# Side-chain swaps in a minibinder against a Bacteroides acetyltransferase

Target, ribosomal-protein-alanine acetyltransferase from Bacteroides: MLHIEKVEKSSEFILESVSKLISQLTSGDVYFTKSDFDNIISSECSNLYLLYNDDIIVGMFTLAHYITPTGKKYWLEDVVISEDMRGQSLGKRMVEEAIRIVSKDGKSKLMLTSKPSRIVANKLYQSVGFQKKETNVYKMDFDK

Starting binder: MLKARAMPSPGKPKRVALTPLKDPEGNEFVWALVELENGKVYAFSLPLAEELKGKSPAERMKILKEAAKEAKELARKAQ

The two are predicted to dock like this:
């Protein structure tokens, strides 16, 4: 049975499980520490969710939010599905849950970014009501 | 204090995380993490790559659900 749970407590099990899941997202070494995890757990603005099939973790996503003078904004980040579970519409299940969570919090916007090459994911986002926004995303990295 | 005799109840398995990984030589295996209700965590390498090879997502989920049961039993025995 599929269900989604918000991570509300720090645990070694969750830390290790999340670390393994995000390693599938990046293909590289993942530097996700207990300190990073504890900061997420204590944050009111960054919420981690896990997707379970029965007692098996099969995916995750993050909802982050903030308020600016132009309103409250949510971002859907780090949507990860276990590679073994692809093709079961688990991505749709998580995106729909993210929409449901945000829709209950009153007036706001829900945003995400997606590479143009992710054809299947991009069709999914539009099918559930996201509109493609014509804008540029600029980044600057601060590494040491 | 009853440290030597005060064994926590044998923990029932609570949840499992299964992640397919590759060793440095490229051989696939499944990493299983089992959390018990008493908070203990056990990790196992499960050699399921050949069993999963060529399977549909639904078949893979069925195989992984059986592997989750095996991992939970391994955790029970490891106590």
């Amino acid at each position: 049975m599929l269900h989604i749970e918000k991570v509300e407590k720090s645990s070694e099990f969750i830390l290790e499980s999340v670390s393994k899941l995000i390693s599938q997202l990046t293909s590289g070494d993942v530097y996700f520490t207990k300190s990073d995890f504890d900061n997420i757990i204590s944050s009111e603005c960054s919420n981690l969710y896990l997707l379970y099939n029965d007692d098996i973790i099969v995916g995750m996503f993050t909802l982050a939010h903030y308020i600016t003078p132009t309103g409250k904004k949510y971002w859907l980040e780090d949507v990860v599905i276990s590679e073994d579970m692809r093709g079961q519409s688990l991505g749709k299940r998580m995106v729909e849950e993210a929409i449901r969570i945000v829709s209950k919090d009153g007036k706001s916007k829900l945003m995400l970014t997606s590479k143009p090459s992710r054809i299947v994911a991009n069709k999914l986002y539009q099918s559930v009501g996201f509109q493609k926004k014509e804008t540029n995303v600029y980044k600057m990295d601060f590494d040491k | 204090m009853l440290k030597a005799r005060a064994m926590p109840s044998p923990g029932k398995p609570k949840r499992v995380a299964l992640t397919p990984l590759k060793d440095p030589e490229g051989n696939e295996f499944v990493w299983a993490l089992v959390e018990l209700e008493n908070g203990k965590v056990y990790a196992f390498s499960l050699p399921l790559a050949e069993e999963l090879k060529g399977k549909s997502p639904a078949e893979r989920m069925k195989i992984l659900k059986e592997a989750a049961k095996e991992a939970k039993e391994l955790a029970r025995k490891a106590q």

All structures, and the effects of every swap, are computed predictions rather than measurements.

## Trial 1

Does the binder swap pair P57→I/A68→E compromise binding relative to the starting design?

Prediction: Yes, it compromises it. In the binder's second helix, P57 rests against target R86 and A68 against target I56. The variant has no reliable placement on the target. A charge beside hydrophobic I56 may be unfavorable, though either swap could be responsible.

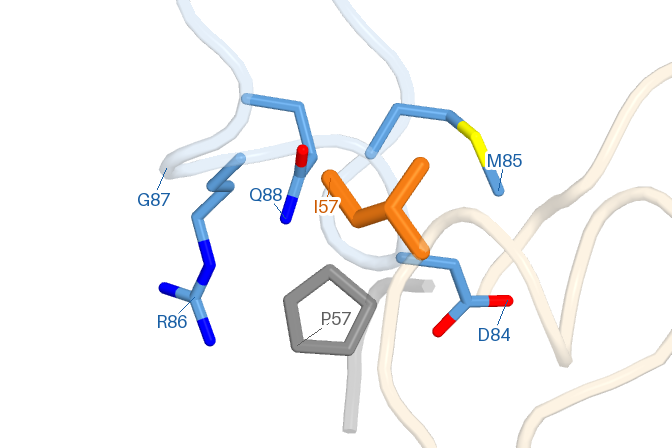
P57→I near target D84, M85, R86, G87 and Q88, with the old side chain gray, the new one orange and target residues blue. Only one of the repeated predictions is pictured each time, with dashes for its possible hydrogen bonds; the description keeps to bonds found in a majority of the models.

## Trial 2

Is L18→R predicted to strengthen or weaken binding?

Prediction: It weakens binding. Binder L18, on the first strand, only grazes target I56, and with arginine the binding geometry becomes uncertain. A long, charged side chain may suit that nonpolar neighbor poorly.

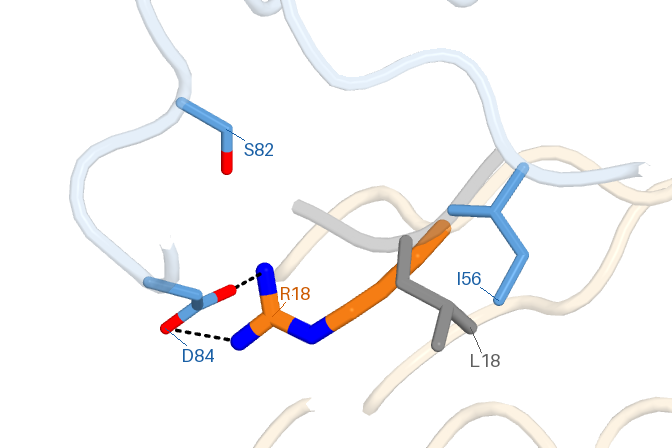
L18→R near target I56, S82 and D84.

## Trial 3

What impact does F29→Y/W31→Y have on binding strength?

Prediction: Binding strength increases, making this the running best. On the binder's second strand, Y31 keeps tryptophan's contact with target K20 and adds a hydrogen bond to target E16. Binder K65 also gains contact with target I56. Neither residue at binder position 29 touches the target consistently, so Y31's hydroxyl is a plausible contributor, although the swaps are not tested separately.

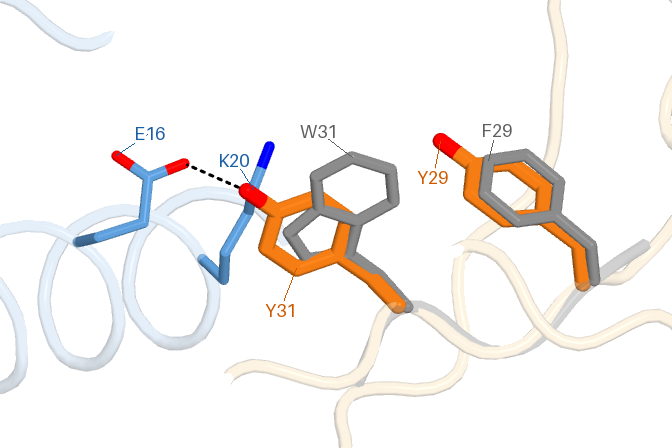
F29→Y/W31→Y with target E16 and K20.

## Trial 4

Is L18→Y likely to make the binder stickier toward the target?

Prediction: No, likely less sticky. In the running best, L18 sits against target I56, while the tyrosine variant cannot be placed with confidence. Arginine also loses here, suggesting that the site prefers a moderately sized aliphatic side chain.

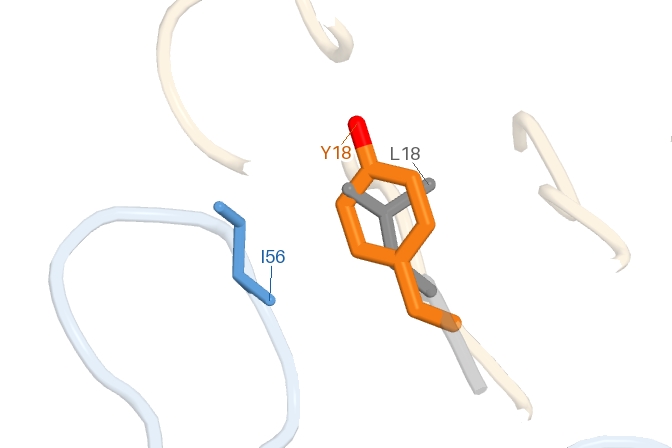
L18→Y beside target I56.

## Trial 5

Does P20→F/M61→R compromise binding relative to the running best?

Prediction: Yes, binding suffers. The binder's first-strand P20 touches target D84 and hydrogen-bonds through its backbone to target Q24. Its second-helix M61 lies against target N53 and M85. No dependable complex emerges after the swaps, perhaps because of the bulky ring or the charge replacing methionine.

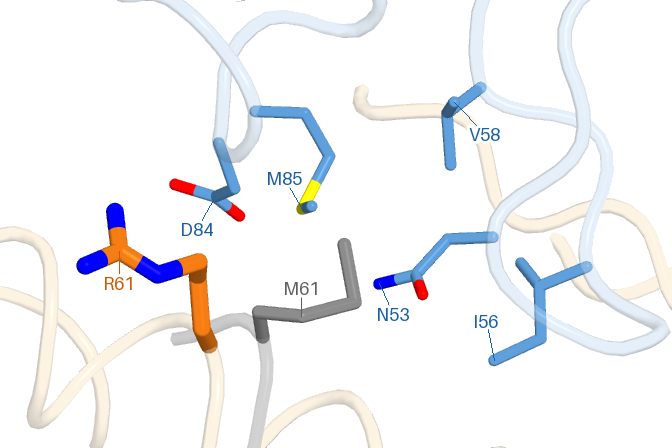
M61→R among target N53, I56, V58, D84 and M85.

## Trial 6

Is the L21→V/A68→I variant predicted to strengthen or weaken binding?

Prediction: It weakens binding. Binder L21, on the first strand, contacts target K20, and binder A68 meets target I56. The variant's position is unresolved. Valine may lack leucine's reach, or isoleucine may crowd a space suited to alanine.

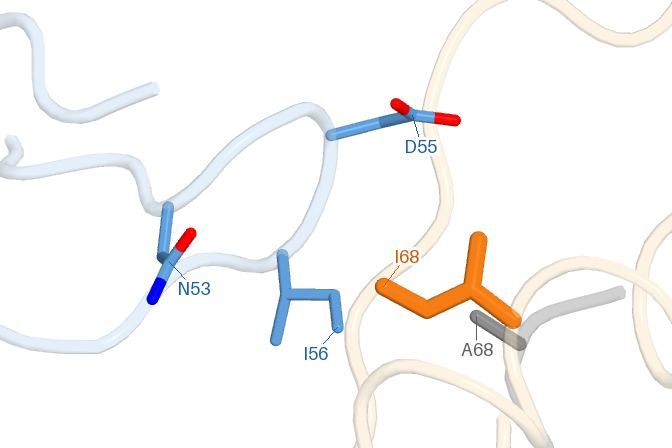
A68→I overlaid on the earlier design's pose, near target N53, D55 and I56.

## Trial 7

How does E35→D/A68→R affect binding strength?

Prediction: Binding strength decreases sharply. The binder's second-strand E35 lies against target F13, and aspartate shortens that side chain. Arginine brings bulk and charge to the position facing target I56. The variant finds no convincing fit. Each larger replacement for binder A68 has lost, hinting at limited room, but always alongside another swap.

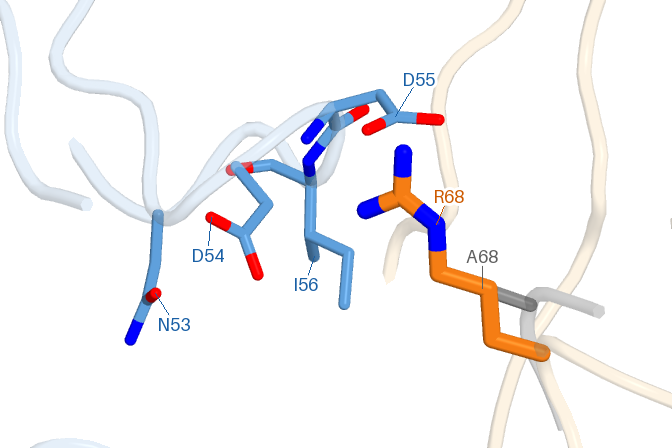
A68→R overlaid on the earlier design's pose, near target N53, D54, D55 and I56.

## Trial 8

Is K65→Y likely to make the binder stickier?

Prediction: No, likely less sticky. From the second helix, binder K65 hydrogen-bonds to target N53, forms a salt bridge with target D54 and leans on target I56. Tyrosine merely brushes I56, and binder A17 loses contact with target I57. Lysine's flexible chain and positive tip appear well matched to this acidic loop.

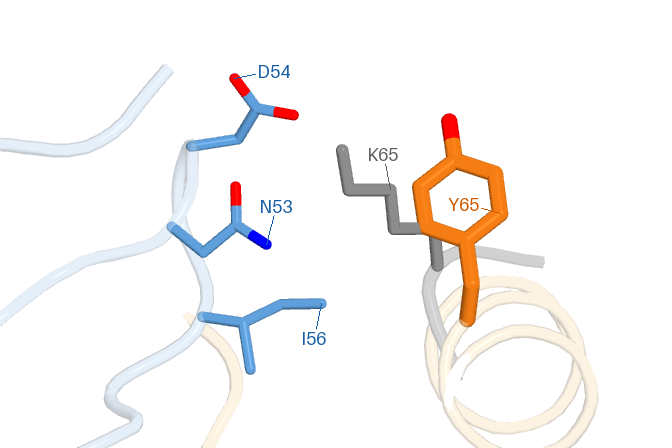
K65→Y with target N53, D54 and I56.

## Trial 9

Does L33→A compromise binding relative to the running best?

Prediction: Yes, it does. The binder's second-strand L33 spans target F13 and E16, whereas alanine reaches only F13. Binder R15 and K65 also lose their respective contacts with target I14 and I56. Leucine's bulk probably helps seat the sheet on the target helix.

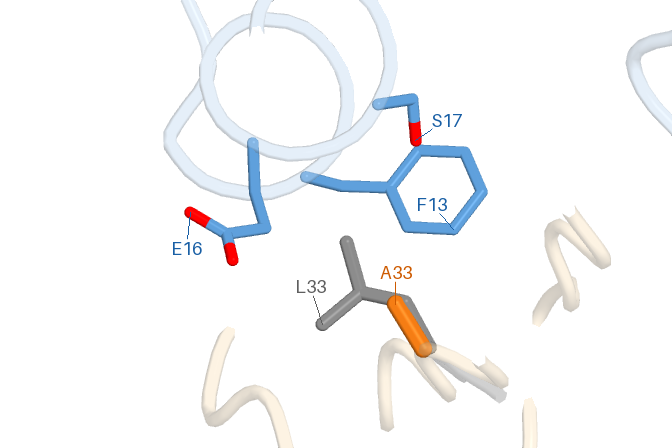
L33→A facing target F13, E16 and S17.

## Trial 10

Is E35→M/R60→Y predicted to strengthen or weaken binding?

Prediction: It weakens binding. Binder E35 contacts target F13, while binder R60, in the second helix, forms a salt bridge with target D84. Tyrosine cannot supply that charge, but without a trustworthy arrangement for the variant, the cause remains open.

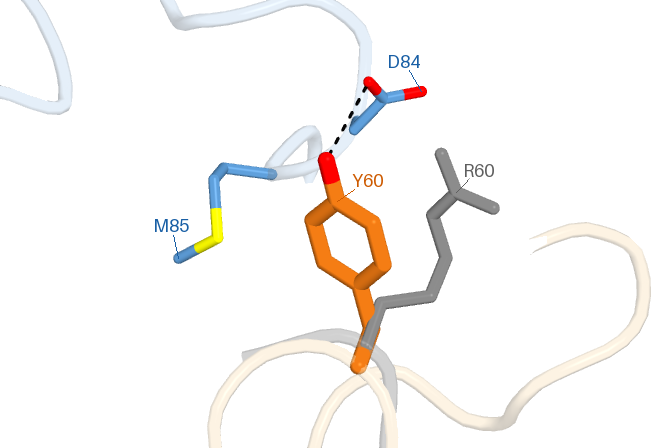
R60→Y near target D84 and M85.

## Trial 11

What is the impact of V41→L on binding strength?

Prediction: Binding strength increases, and L41 joins the running best. On the binder's third strand, both residues contact target E12 and F13, though longer leucine may fit more snugly. Binder R15 gains a hydrogen bond to target S11 but leaves target I14. Binder V16 loses its backbone bond to target D55, and binder A17 its contact with target I57. These mixed changes do not clearly explain the gain.

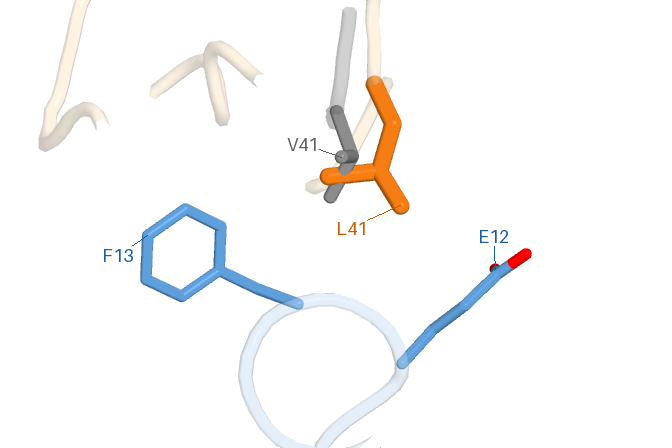
V41→L beside target E12 and F13.

## Trial 12

Is M61→Q/L64→F likely to make the binder stickier?

Prediction: No, likely less sticky. In the binder's second helix, Q61 still touches target M85 but trades contact with target N53 for a hydrogen bond to target Q88. F64, like leucine, meets target D84. Binder P20 and K65 lose hydrogen bonds to target Q24 and N53, respectively, which may outweigh new contacts made by binder R15.

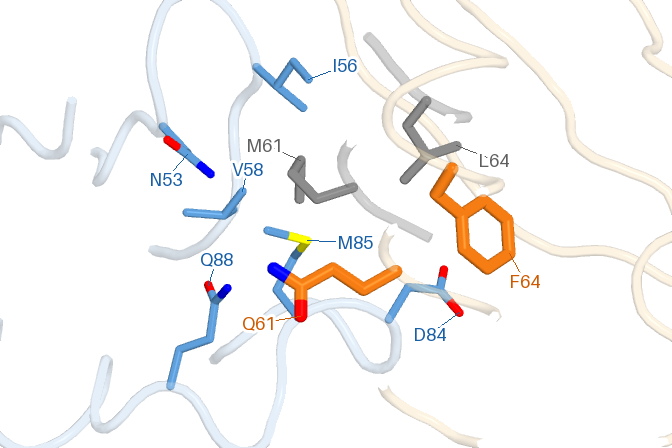
M61→Q/L64→F among target N53, I56, V58, D84, M85 and Q88.

## Trial 13

Does T19→D/E35→V compromise binding relative to the running best?

Prediction: Yes, severely. The binder's first-strand T19 lies against target K20 and Q24, and its E35 against target F13. Aspartate could in principle pair with K20, yet the variant has no reliable docking position. The contacts cannot show which swap costs more.

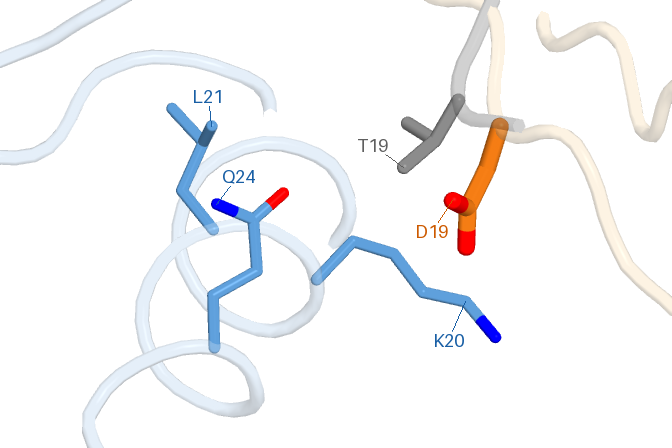
T19→D near target K20, L21 and Q24.

## Trial 14

Is P20→R/N38→S predicted to strengthen or weaken binding?

Prediction: It strengthens binding, and both swaps enter the running best. Binder R20 gives up the backbone bond to target Q24 but adds a salt bridge to its contact with target D84. Binder E28 no longer sits near that like-charged aspartate. Binder R15 gains contacts with target I14 and D55 and a hydrogen bond to target Y52. The binder's loop position 38 makes no lasting contact either way, so better charge pairing is a plausible, unproven explanation.

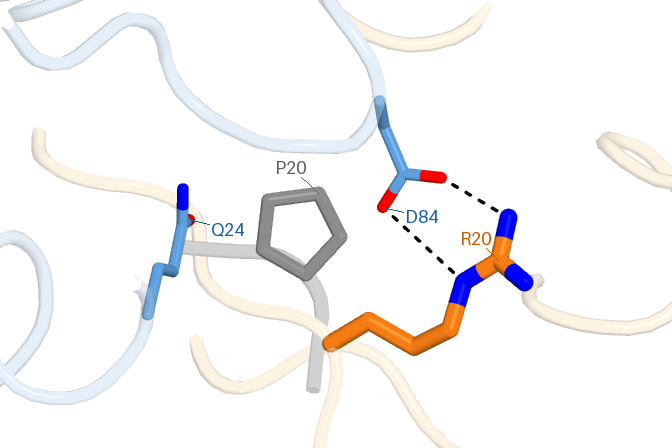
P20→R with target Q24 and D84.

## Trial 15

How does R20→P/L41→V affect binding strength?

Prediction: Binding strength falls steeply. These reversions remove the salt bridge to target D84 and the contact with target E12, and binder E28 again approaches D84. Binder R15 loses its hydrogen bond to target Y52, and binder V16 its backbone bond to target I57. Binder S38 remains, so it seems unable to sustain the earlier gains alone.

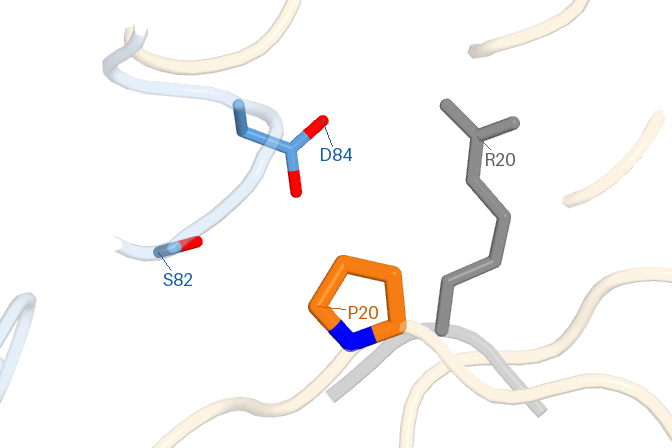
R20→P near target S82 and D84.

## Trial 16

Is V16→M/R60→L likely to make the binder stickier?

Prediction: No, likely far less sticky. The binder's first-strand M16 keeps valine's backbone bonds to target D55 and I57 and adds contact with target I56. Binder L60 rests on target D84, which R60 only skims in the running best. Elsewhere, binder R15, L18 and E35 lose interactions with target D55, M85 and S11, respectively. The added packing may come at the expense of the wider fit.

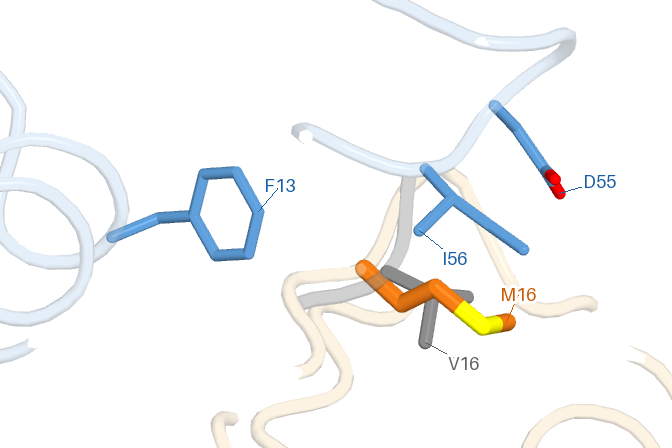
V16→M near target F13, D55 and I56.

## Trial 17

Does L52→W/R60→Q compromise binding relative to the running best?

Prediction: Yes, greatly. The binder's loop residue L52 nestles against target D84, which tryptophan hardly reaches, and Q60 lacks arginine's faint contact there. Binder R15, L18 and E35 lose the same interactions as in trial 16. Both variants remove R60, suggesting that its charge matters near D84 despite little direct contact.

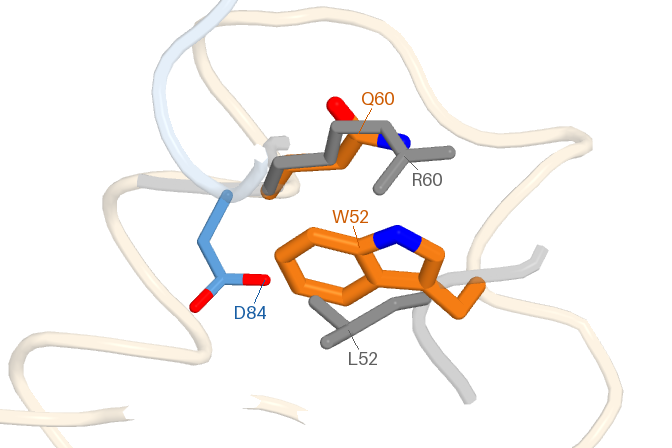
L52→W/R60→Q around target D84.

## Trial 18

Is R15→V/R60→H predicted to strengthen or weaken binding?

Prediction: It weakens binding greatly. The binder's first-strand R15 hydrogen-bonds to target S11 and Y52 and lies against target F13, I14 and D55. Valine's short, nonpolar side chain is unlikely to replace that network, and the variant's placement is uncertain. Losing binder R60 near target D84 may also contribute.

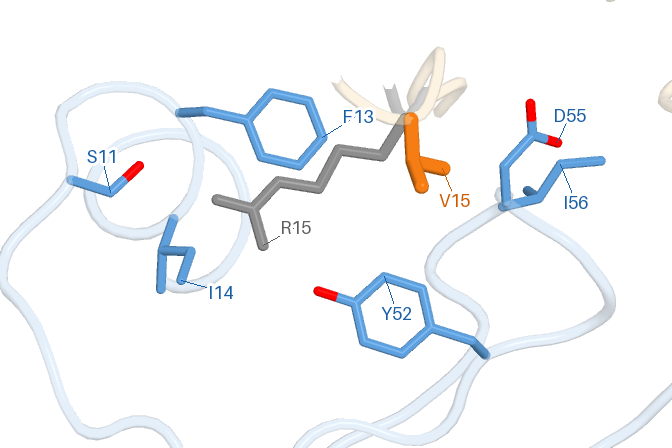
R15→V overlaid on the earlier design's pose, among target S11, F13, I14, Y52, D55 and I56.

## Trial 19

What impact does R15→H/A17→V have on binding strength?

Prediction: Binding strength decreases. Binder H15 still touches target F13, Y52 and D55 but lacks arginine's hydrogen bonds. On the same strand, V17 keeps alanine's contact with target F13 and adds target S17 and I57. Binder L18 and E35 lose interactions with target I56 and S11, respectively. The extra packing apparently cannot offset these losses.

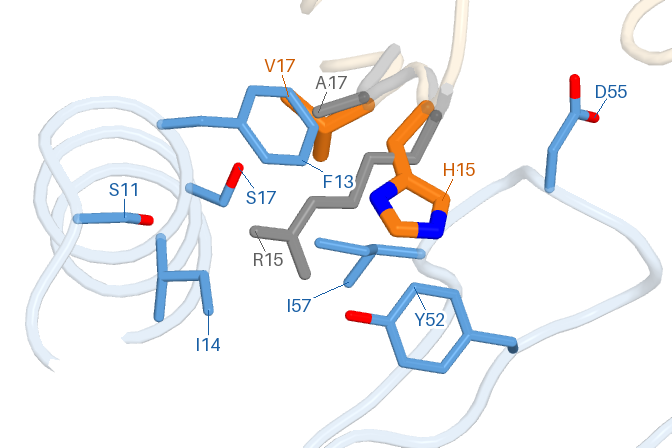
R15→H/A17→V among target S11, F13, I14, S17, Y52, D55 and I57.

## What this target wants from a binder

The overall best design, from trial 14, carries P20→R/F29→Y/W31→Y/N38→S/V41→L and is predicted to bind far better than the start.

Final binder: MLKARAMPSPGKPKRVALTRLKDPEGNEYVYALVELESGKLYAFSLPLAEELKGKSPAERMKILKEAAKEAKELARKAQ

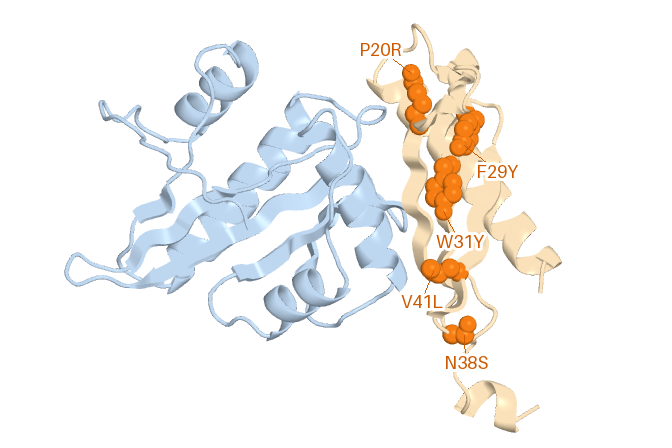
The final complex, with the target pale blue, the binder pale orange and side chains changed from the start as orange spheres.

Along the target helix bearing E12, F13, E16 and K20, the predictions favor leucines at binder positions 33 and 41, each supported by a single swap. The best design also has Y31 hydrogen-bonding to target E16, and E35 and R15 both contacting target F13 while bonding to target S11.

Around target N53 to I57, the favored arrangement combines backbone pairing through binder V16, modest nonpolar side chains (binder L18 and A68) against target I56, and positive charges (binder K65 and K72) opposite target D54 and D55. Near target D84 and M85, it pairs binder arginines 20 and 60 with nonpolar L52, M61 and L64, though that evidence comes from paired swaps.

The predictions disfavor arginine or tyrosine at binder position 18, trimming L33 to alanine and replacing K65 with tyrosine. More tentatively, they disfavor enlarging A68 or replacing R15, E35 or R60, and they do not reward added packing when established interactions are lost with it.